Side-chain substitutions in an antibody Fv against a non-cytoplasmic protein

The target is a non-cytoplasmic protein, or possibly one domain of it: MNYRDFITDCISGGYNVHISVTEKRVHIISEMTSASYPKKEINLDELQAYVYYMNNFGSQITTEGL

The starting heavy and light chains, each numbered sequentially, are: VH: QVQLEQSGAEVKKPGSSVKVSCKASGPSFTSYFISWVRQAPGQGLEWMGRINGNNGRTNYAQKFQGRVTFTADKSTATSYMELRSLKSEDTAVYYCARKRVYSDLNAMDVWGLGTTVTVSS VL: DIVMTQSPLSLPVIPGEPASISCRSSQSLPNSNVIRPVDWYLQKPGQSPQLLIYLLDTRYSGVPDRFSGSGSGTDFTLTISRVEAEDVGVYYCLQGGQGGTYTFGGGTKLEIK

All structures and binding outcomes here are computed predictions, not assay measurements.

The first step makes heavy S103Q and light L55F. Heavy Ser103 only grazes the target's His18 and Ile29, while light Leu55 rests on its His27 and Ile29. Predicted binding with this pair worsens sharply, and no reliable complex emerges. Both new side chains are larger, so crowding around target Ile29 is plausible, but either could be responsible.

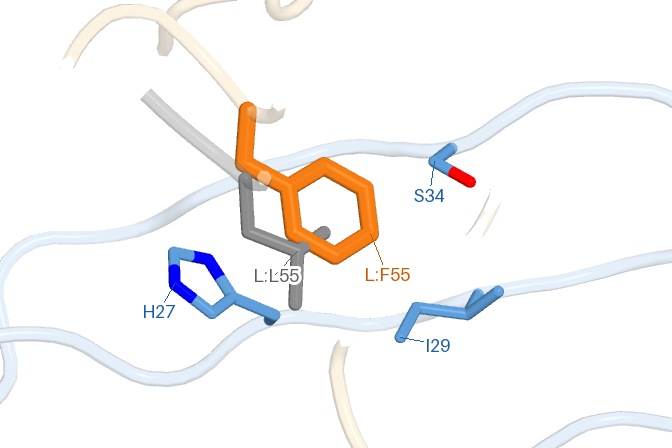
Light L55F near target His27, Ile29 and Ser34, with the old side chain gray, the new one orange and target residues blue. In every panel, a dashed line is a polar contact in that particular model; some don't hold up in repeat predictions, and the text doesn't count them.

Next come heavy Y102K and N106D. Heavy Tyr102 lies against the target's Asn16 and Glu31, hydrogen bonding to the latter, and heavy Asn106 touches target Ile29. According to the prediction, the binder is about as good at holding the target as before. Asp106 keeps the Ile29 contact, but Lys102 holds on only to Asn16, and heavy Arg57 loses its salt bridge to Glu31. The contacts don't explain why those losses cost so little. The starting design stays.

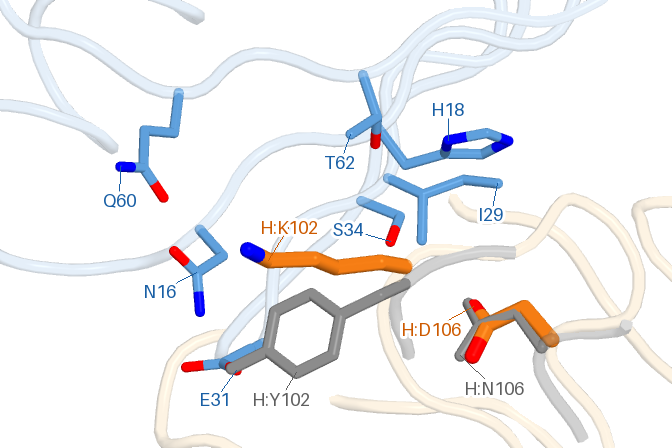
Heavy Y102K and N106D with target Asn16, His18, Ile29 and Glu31 among the residues drawn.

Heavy N106D, again at the contact with target Ile29, is now paired with light P37G, whose proline sits on the target's Ser34 and Ser36. When you put these in, predicted affinity falls. Asp106 still touches Ile29, Gly37 makes a backbone hydrogen bond to Ser34, and light Arg36 gains a bond to target Thr33, but light Ile35 no longer packs against Ser36. Since N106D was tolerated in the previous pairing, the likelier cause is trading a rigid proline for a flexible glycine.

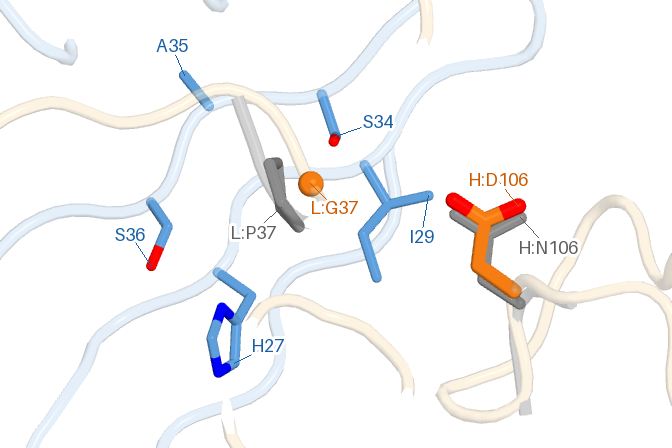
Light P37G and heavy N106D with target His27, Ile29, Ser34, Ala35 and Ser36.

The following step is light N33D with light Y102F. Asn33 bonds through its backbone to target Arg25, touches Pro38 and Glu41, and hydrogen bonds to that glutamate; light Tyr102 has no consistent target contact. Computed affinity, relative to the best design so far, is roughly maintained. Asp33 keeps Arg25 and Pro38 but now puts a negative charge beside Glu41, and Phe102 stays out of contact. The bond to Glu41 seems dispensable here, perhaps because aspartate preserves asparagine's shape. Neither substitution is kept.

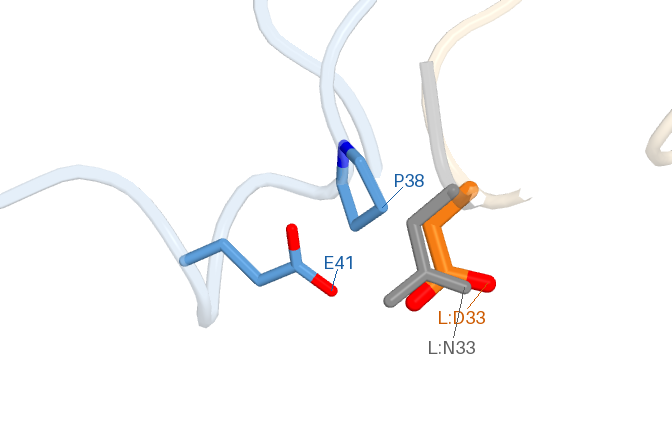
Light N33D beside target Pro38 and Glu41.

Then heavy R57N, light N33H and light G96T go in together. Arg57 leans on target Tyr15 and forms a salt bridge with Glu31, Asn33 meets target Arg25, Pro38 and Glu41, and Gly96 has no steady contact. This variant is predicted to bind much more loosely, with no dependable pose. Asparagine cannot make the salt bridge, but that bridge was lost earlier at little cost, so the bulkier histidine or the replaced glycine may matter as much.

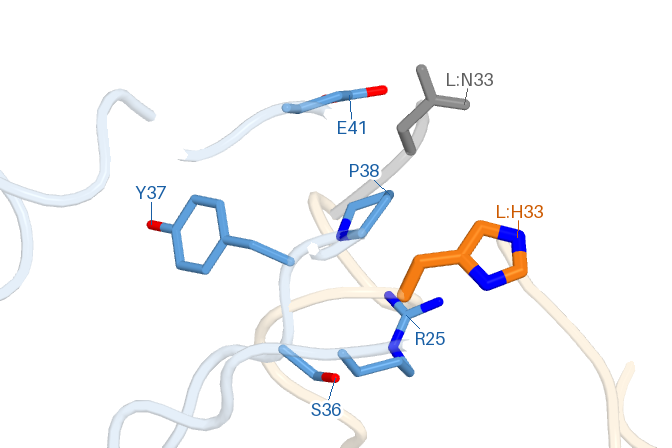
Light N33H, laid onto the earlier design's pose, with target Arg25, Ser36, Tyr37, Pro38 and Glu41.

Light L55R and light Y102D change the leucine on target His27 and Ile29 and the tyrosine that makes no steady contact. Modelled binding worsens greatly, and the binder is not placed with confidence. Arginine would bring a long, charged side chain to a largely nonpolar contact, while aspartate removes a ring that may support the antibody's own structure. Either could do the damage.

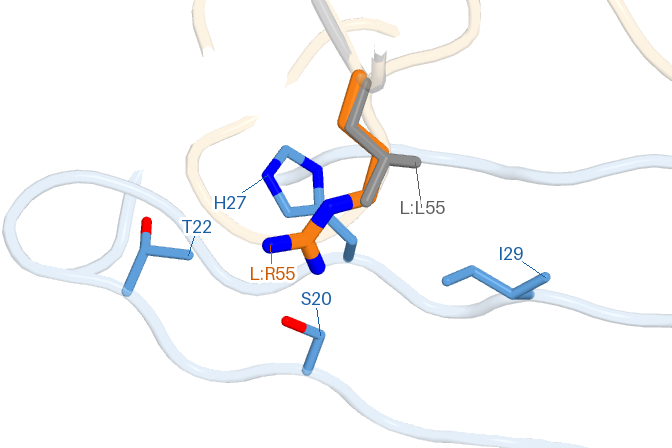
Light L55R, laid onto the earlier design's pose, with target Ser20, Thr22, His27 and Ile29.

The next pair is heavy Y102S and light I35L. The tyrosine covers target Asn16 and Glu31; the isoleucine packs against target Arg25 and Ser36 and pairs backbone to backbone with Ser36. The prediction makes this binder far worse at holding the target, without a trustworthy pose. Serine has less reach than either tyrosine or the tolerated lysine. Leucine, meanwhile, lacks the beta branch that favors an extended backbone, which may weaken the pairing.

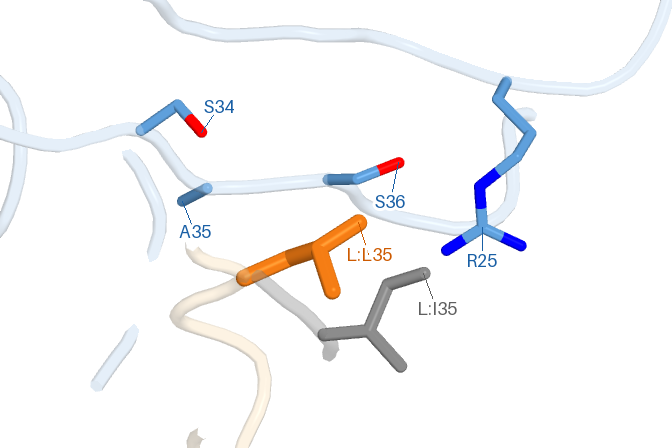
Light I35L with target Arg25, Ser34, Ala35 and Ser36.

Light N33V and V34I alter neighbors in CDR-L1: Asn33 at target Arg25, Pro38 and Glu41, and Val34 on target Tyr37. With both in the binder, predicted affinity falls steeply and no convincing complex forms. Asparagine and aspartate can adopt backbone turns that valine disfavors, so position 33 is a reasonable suspect, though this step cannot separate the two.

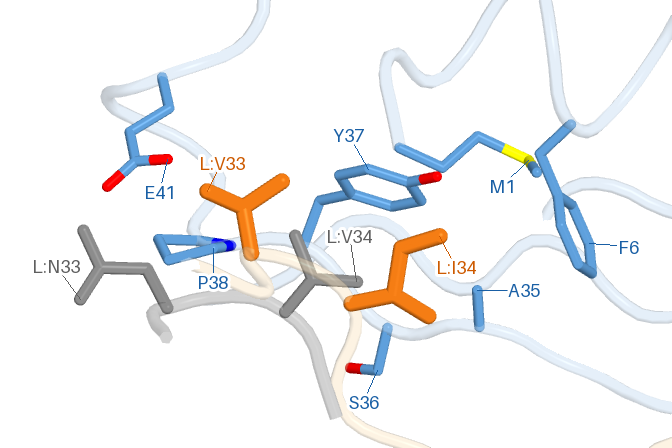
Light N33V and V34I, laid onto the earlier design's pose, with target residues including Tyr37, Pro38 and Glu41.

Light P30T and G100K replace a proline with no steady contact and a glycine that just brushes target Met32. Expected affinity decreases heavily against the best design so far, and the pose is uncertain. Such sparse contacts don't explain the drop; proline and glycine may be setting the shapes of their loops.

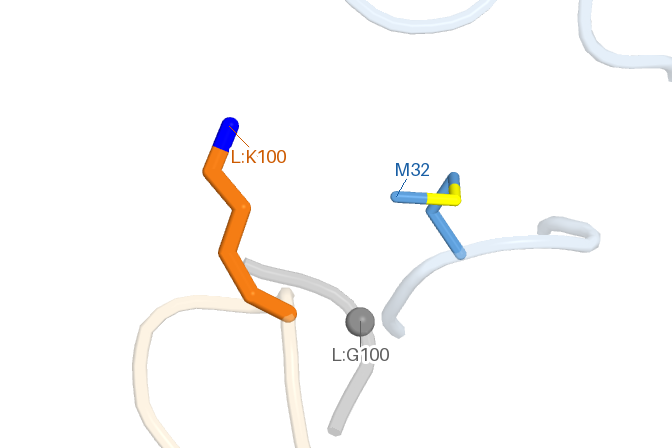
Light G100K, laid onto the earlier design's pose, beside target Met32.

Now take heavy F33H and light I35V. Phe33 packs against target Glu31, and Ile35 touches target Arg25 and Ser36 while pairing with the Ser36 backbone. This variant is predicted to bind more tightly and becomes the best design so far. His33 still lies on Glu31. Val35 keeps the backbone pairing but sheds the packing, and light Pro37 also loses Ser36. The contacts show no obvious gain, but they suggest that a beta-branched residue supporting the pairing matters more at 35 than bulk.

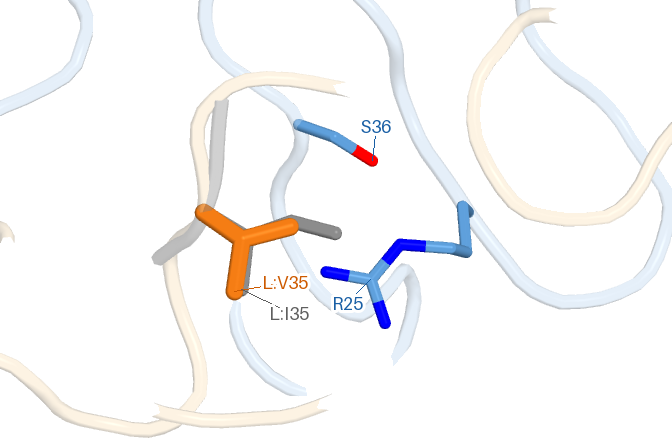
Light I35V with target Arg25 and Ser36.

On that background come heavy S103Q and light P37H. Ser103 lightly touches target His18 and Ile29, and Pro37 now rests on target Ser34 and Ala35. Predicted binding worsens drastically, leaving no reliable pose. Both S103Q variants have now fared badly, as have both replacements of Pro37, so crowding and lost loop rigidity are each credible.

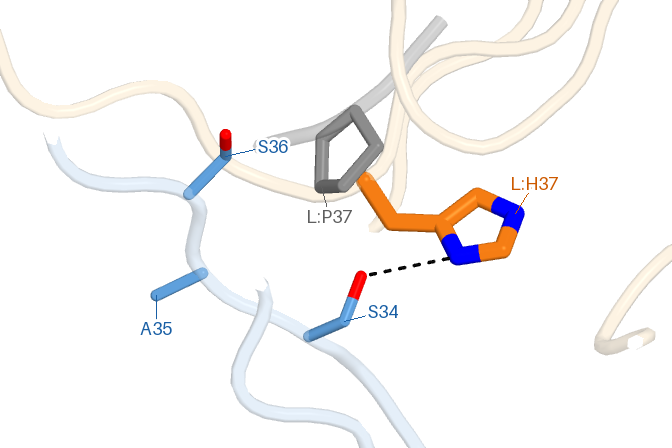
Light P37H with target Ser34, Ala35 and Ser36.

Heavy S103H and N106Y put rings in place of the serine near target His18 and Ile29 and the asparagine on Ile29. According to the prediction, they make the binder worse at holding the target. Tyr106 reaches both His18 and Ile29, His103 only skims His18, and heavy Asp104 loses its backbone hydrogen bond to His18. The added bulk probably nudges CDR-H3 out of position.

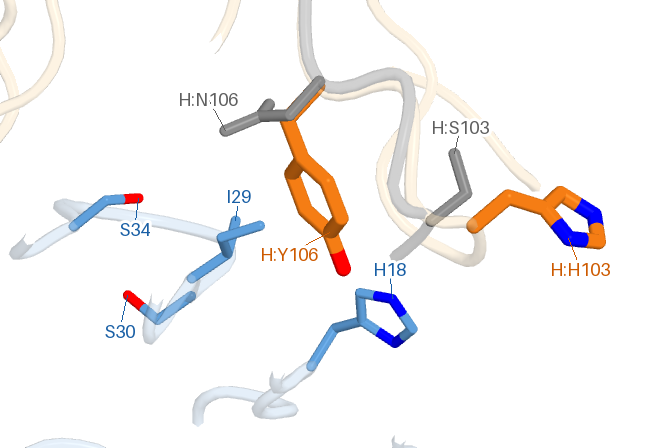
Heavy N106Y and S103H with target His18, Ile29, Ser30 and Ser34.

Light N33K and V35N follow, changing the asparagine at target Arg25, Pro38 and Glu41 and the valine paired with target Ser36. When you put them in, computed affinity drops a long way, with no credible pose. Lysine might in principle pair with Glu41, but it abandons the compact shape of asparagine and aspartate, and Asn35 gives up the beta branch. Either change could disturb the loop.

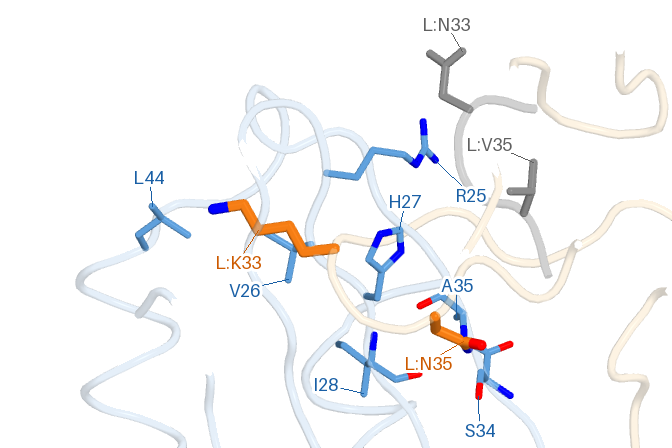
Light V35N and N33K, laid onto the earlier design's pose, with target residues including Arg25, His27, Ser34 and Ala35.

The next step combines heavy D104H and light L29F. Asp104 hydrogen bonds to target His18 and Ser20 but presses against Glu64, a like charge; Leu29 hardly reaches target Met1. Predicted affinity increases over the best design so far, and both are carried forward. His104 bonds to and packs on Ser20, and its backbone bonds to Glu64. Phe29 settles against target Met1, Phe6 and Ala35, while light Pro37 loses Ala35. Relief of charge repulsion and added hydrophobic packing could each contribute.

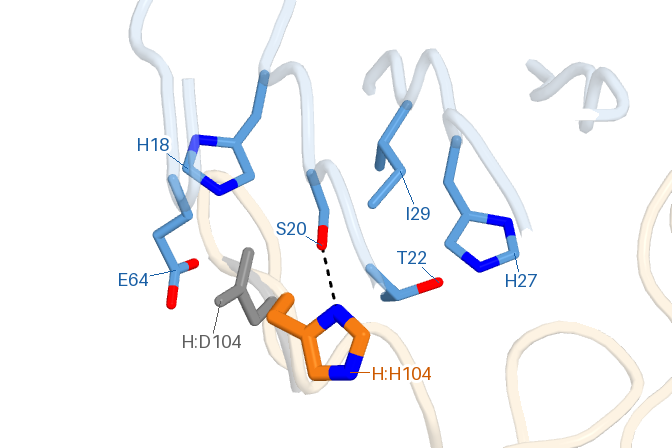
Heavy D104H with target His18, Ser20, Thr22, His27, Ile29 and Glu64.

Heavy H33F, which restores the original residue, then comes with light V34I and L56I. The outgoing residues pack on target Glu31, Tyr37 and Arg25, respectively. The result is predicted to bind more tightly, and all three are kept. Each retains its partner. Elsewhere, heavy Tyr102 gains a bond to the target's Asn16 backbone and packing on Ser30, light Arg36 bonds to target Thr33, and light Phe29 loses Met1. A small reseating of the interface may be the reason. With Ile34 accommodated here, N33V looks the likelier cause of their earlier joint failure.

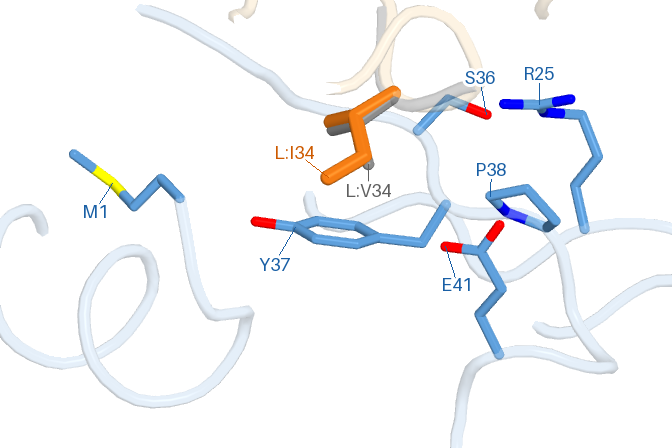
Light V34I with target residues including Ser36, Tyr37 and Pro38.

Heavy H104T and light N31K change the histidine at target His18, Ser20 and Glu64 and an asparagine hydrogen bonded to target Glu41. Predicted binding worsens greatly. Thr104 bonds to all three of the histidine's partners, but Lys31 leaves Glu41 and merely brushes Met1. Heavy Arg50 loses its packing on target Glu31, and the bonds from heavy Tyr102 to Asn16 and light Gly97 to Thr33 disappear. That hints at a wider shift, perhaps started by the lysine, though neither substitution is tested alone.

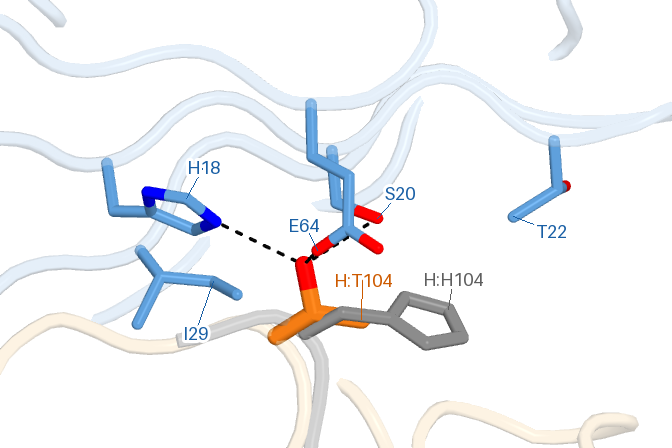
Heavy H104T with target His18, Ser20, Thr22, Ile29 and Glu64.

The best design overall therefore carries heavy D104H and light L29F, V34I, I35V and L56I. It has a confidently modelled interface and is predicted to bind far better than the start: VH: QVQLEQSGAEVKKPGSSVKVSCKASGPSFTSYFISWVRQAPGQGLEWMGRINGNNGRTNYAQKFQGRVTFTADKSTATSYMELRSLKSEDTAVYYCARKRVYSHLNAMDVWGLGTTVTVSS VL: DIVMTQSPLSLPVIPGEPASISCRSSQSFPNSNIVRPVDWYLQKPGQSPQLLIYLIDTRYSGVPDRFSGSGSGTDFTLTISRVEAEDVGVYYCLQGGQGGTYTFGGGTKLEIK

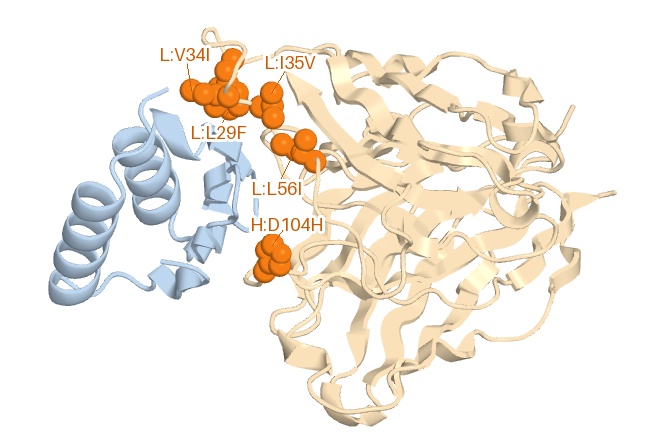
The final complex, with the target pale blue, the binder pale orange and side chains that differ from the start as orange spheres.

For this target, the predictions favor surrounding its Glu31 with heavy Phe33, Arg50, Arg57 and Tyr102, where position 102 seems to need a long or aromatic side chain. They favor histidine at heavy 104, by target His18, Ser20 and Glu64, with small residues at heavy 103 and 106. On the light chain, they favor phenylalanine at 29, asparagine at 31 and asparagine or aspartate at 33 near target Glu41, isoleucine at 34 on Tyr37, a beta-branched residue at 35 pairing with Ser36, and proline at 37. Aliphatic side chains at light 55 and 56 suit target His27, Ile29 and Arg25.

Since every substitution came with others, the cautions are inferences: avoid bulk near target Ile29, an acid beside Glu64, lysine at light 31 or 33, and replacing the prolines and glycines that appear to shape the light chain's loops.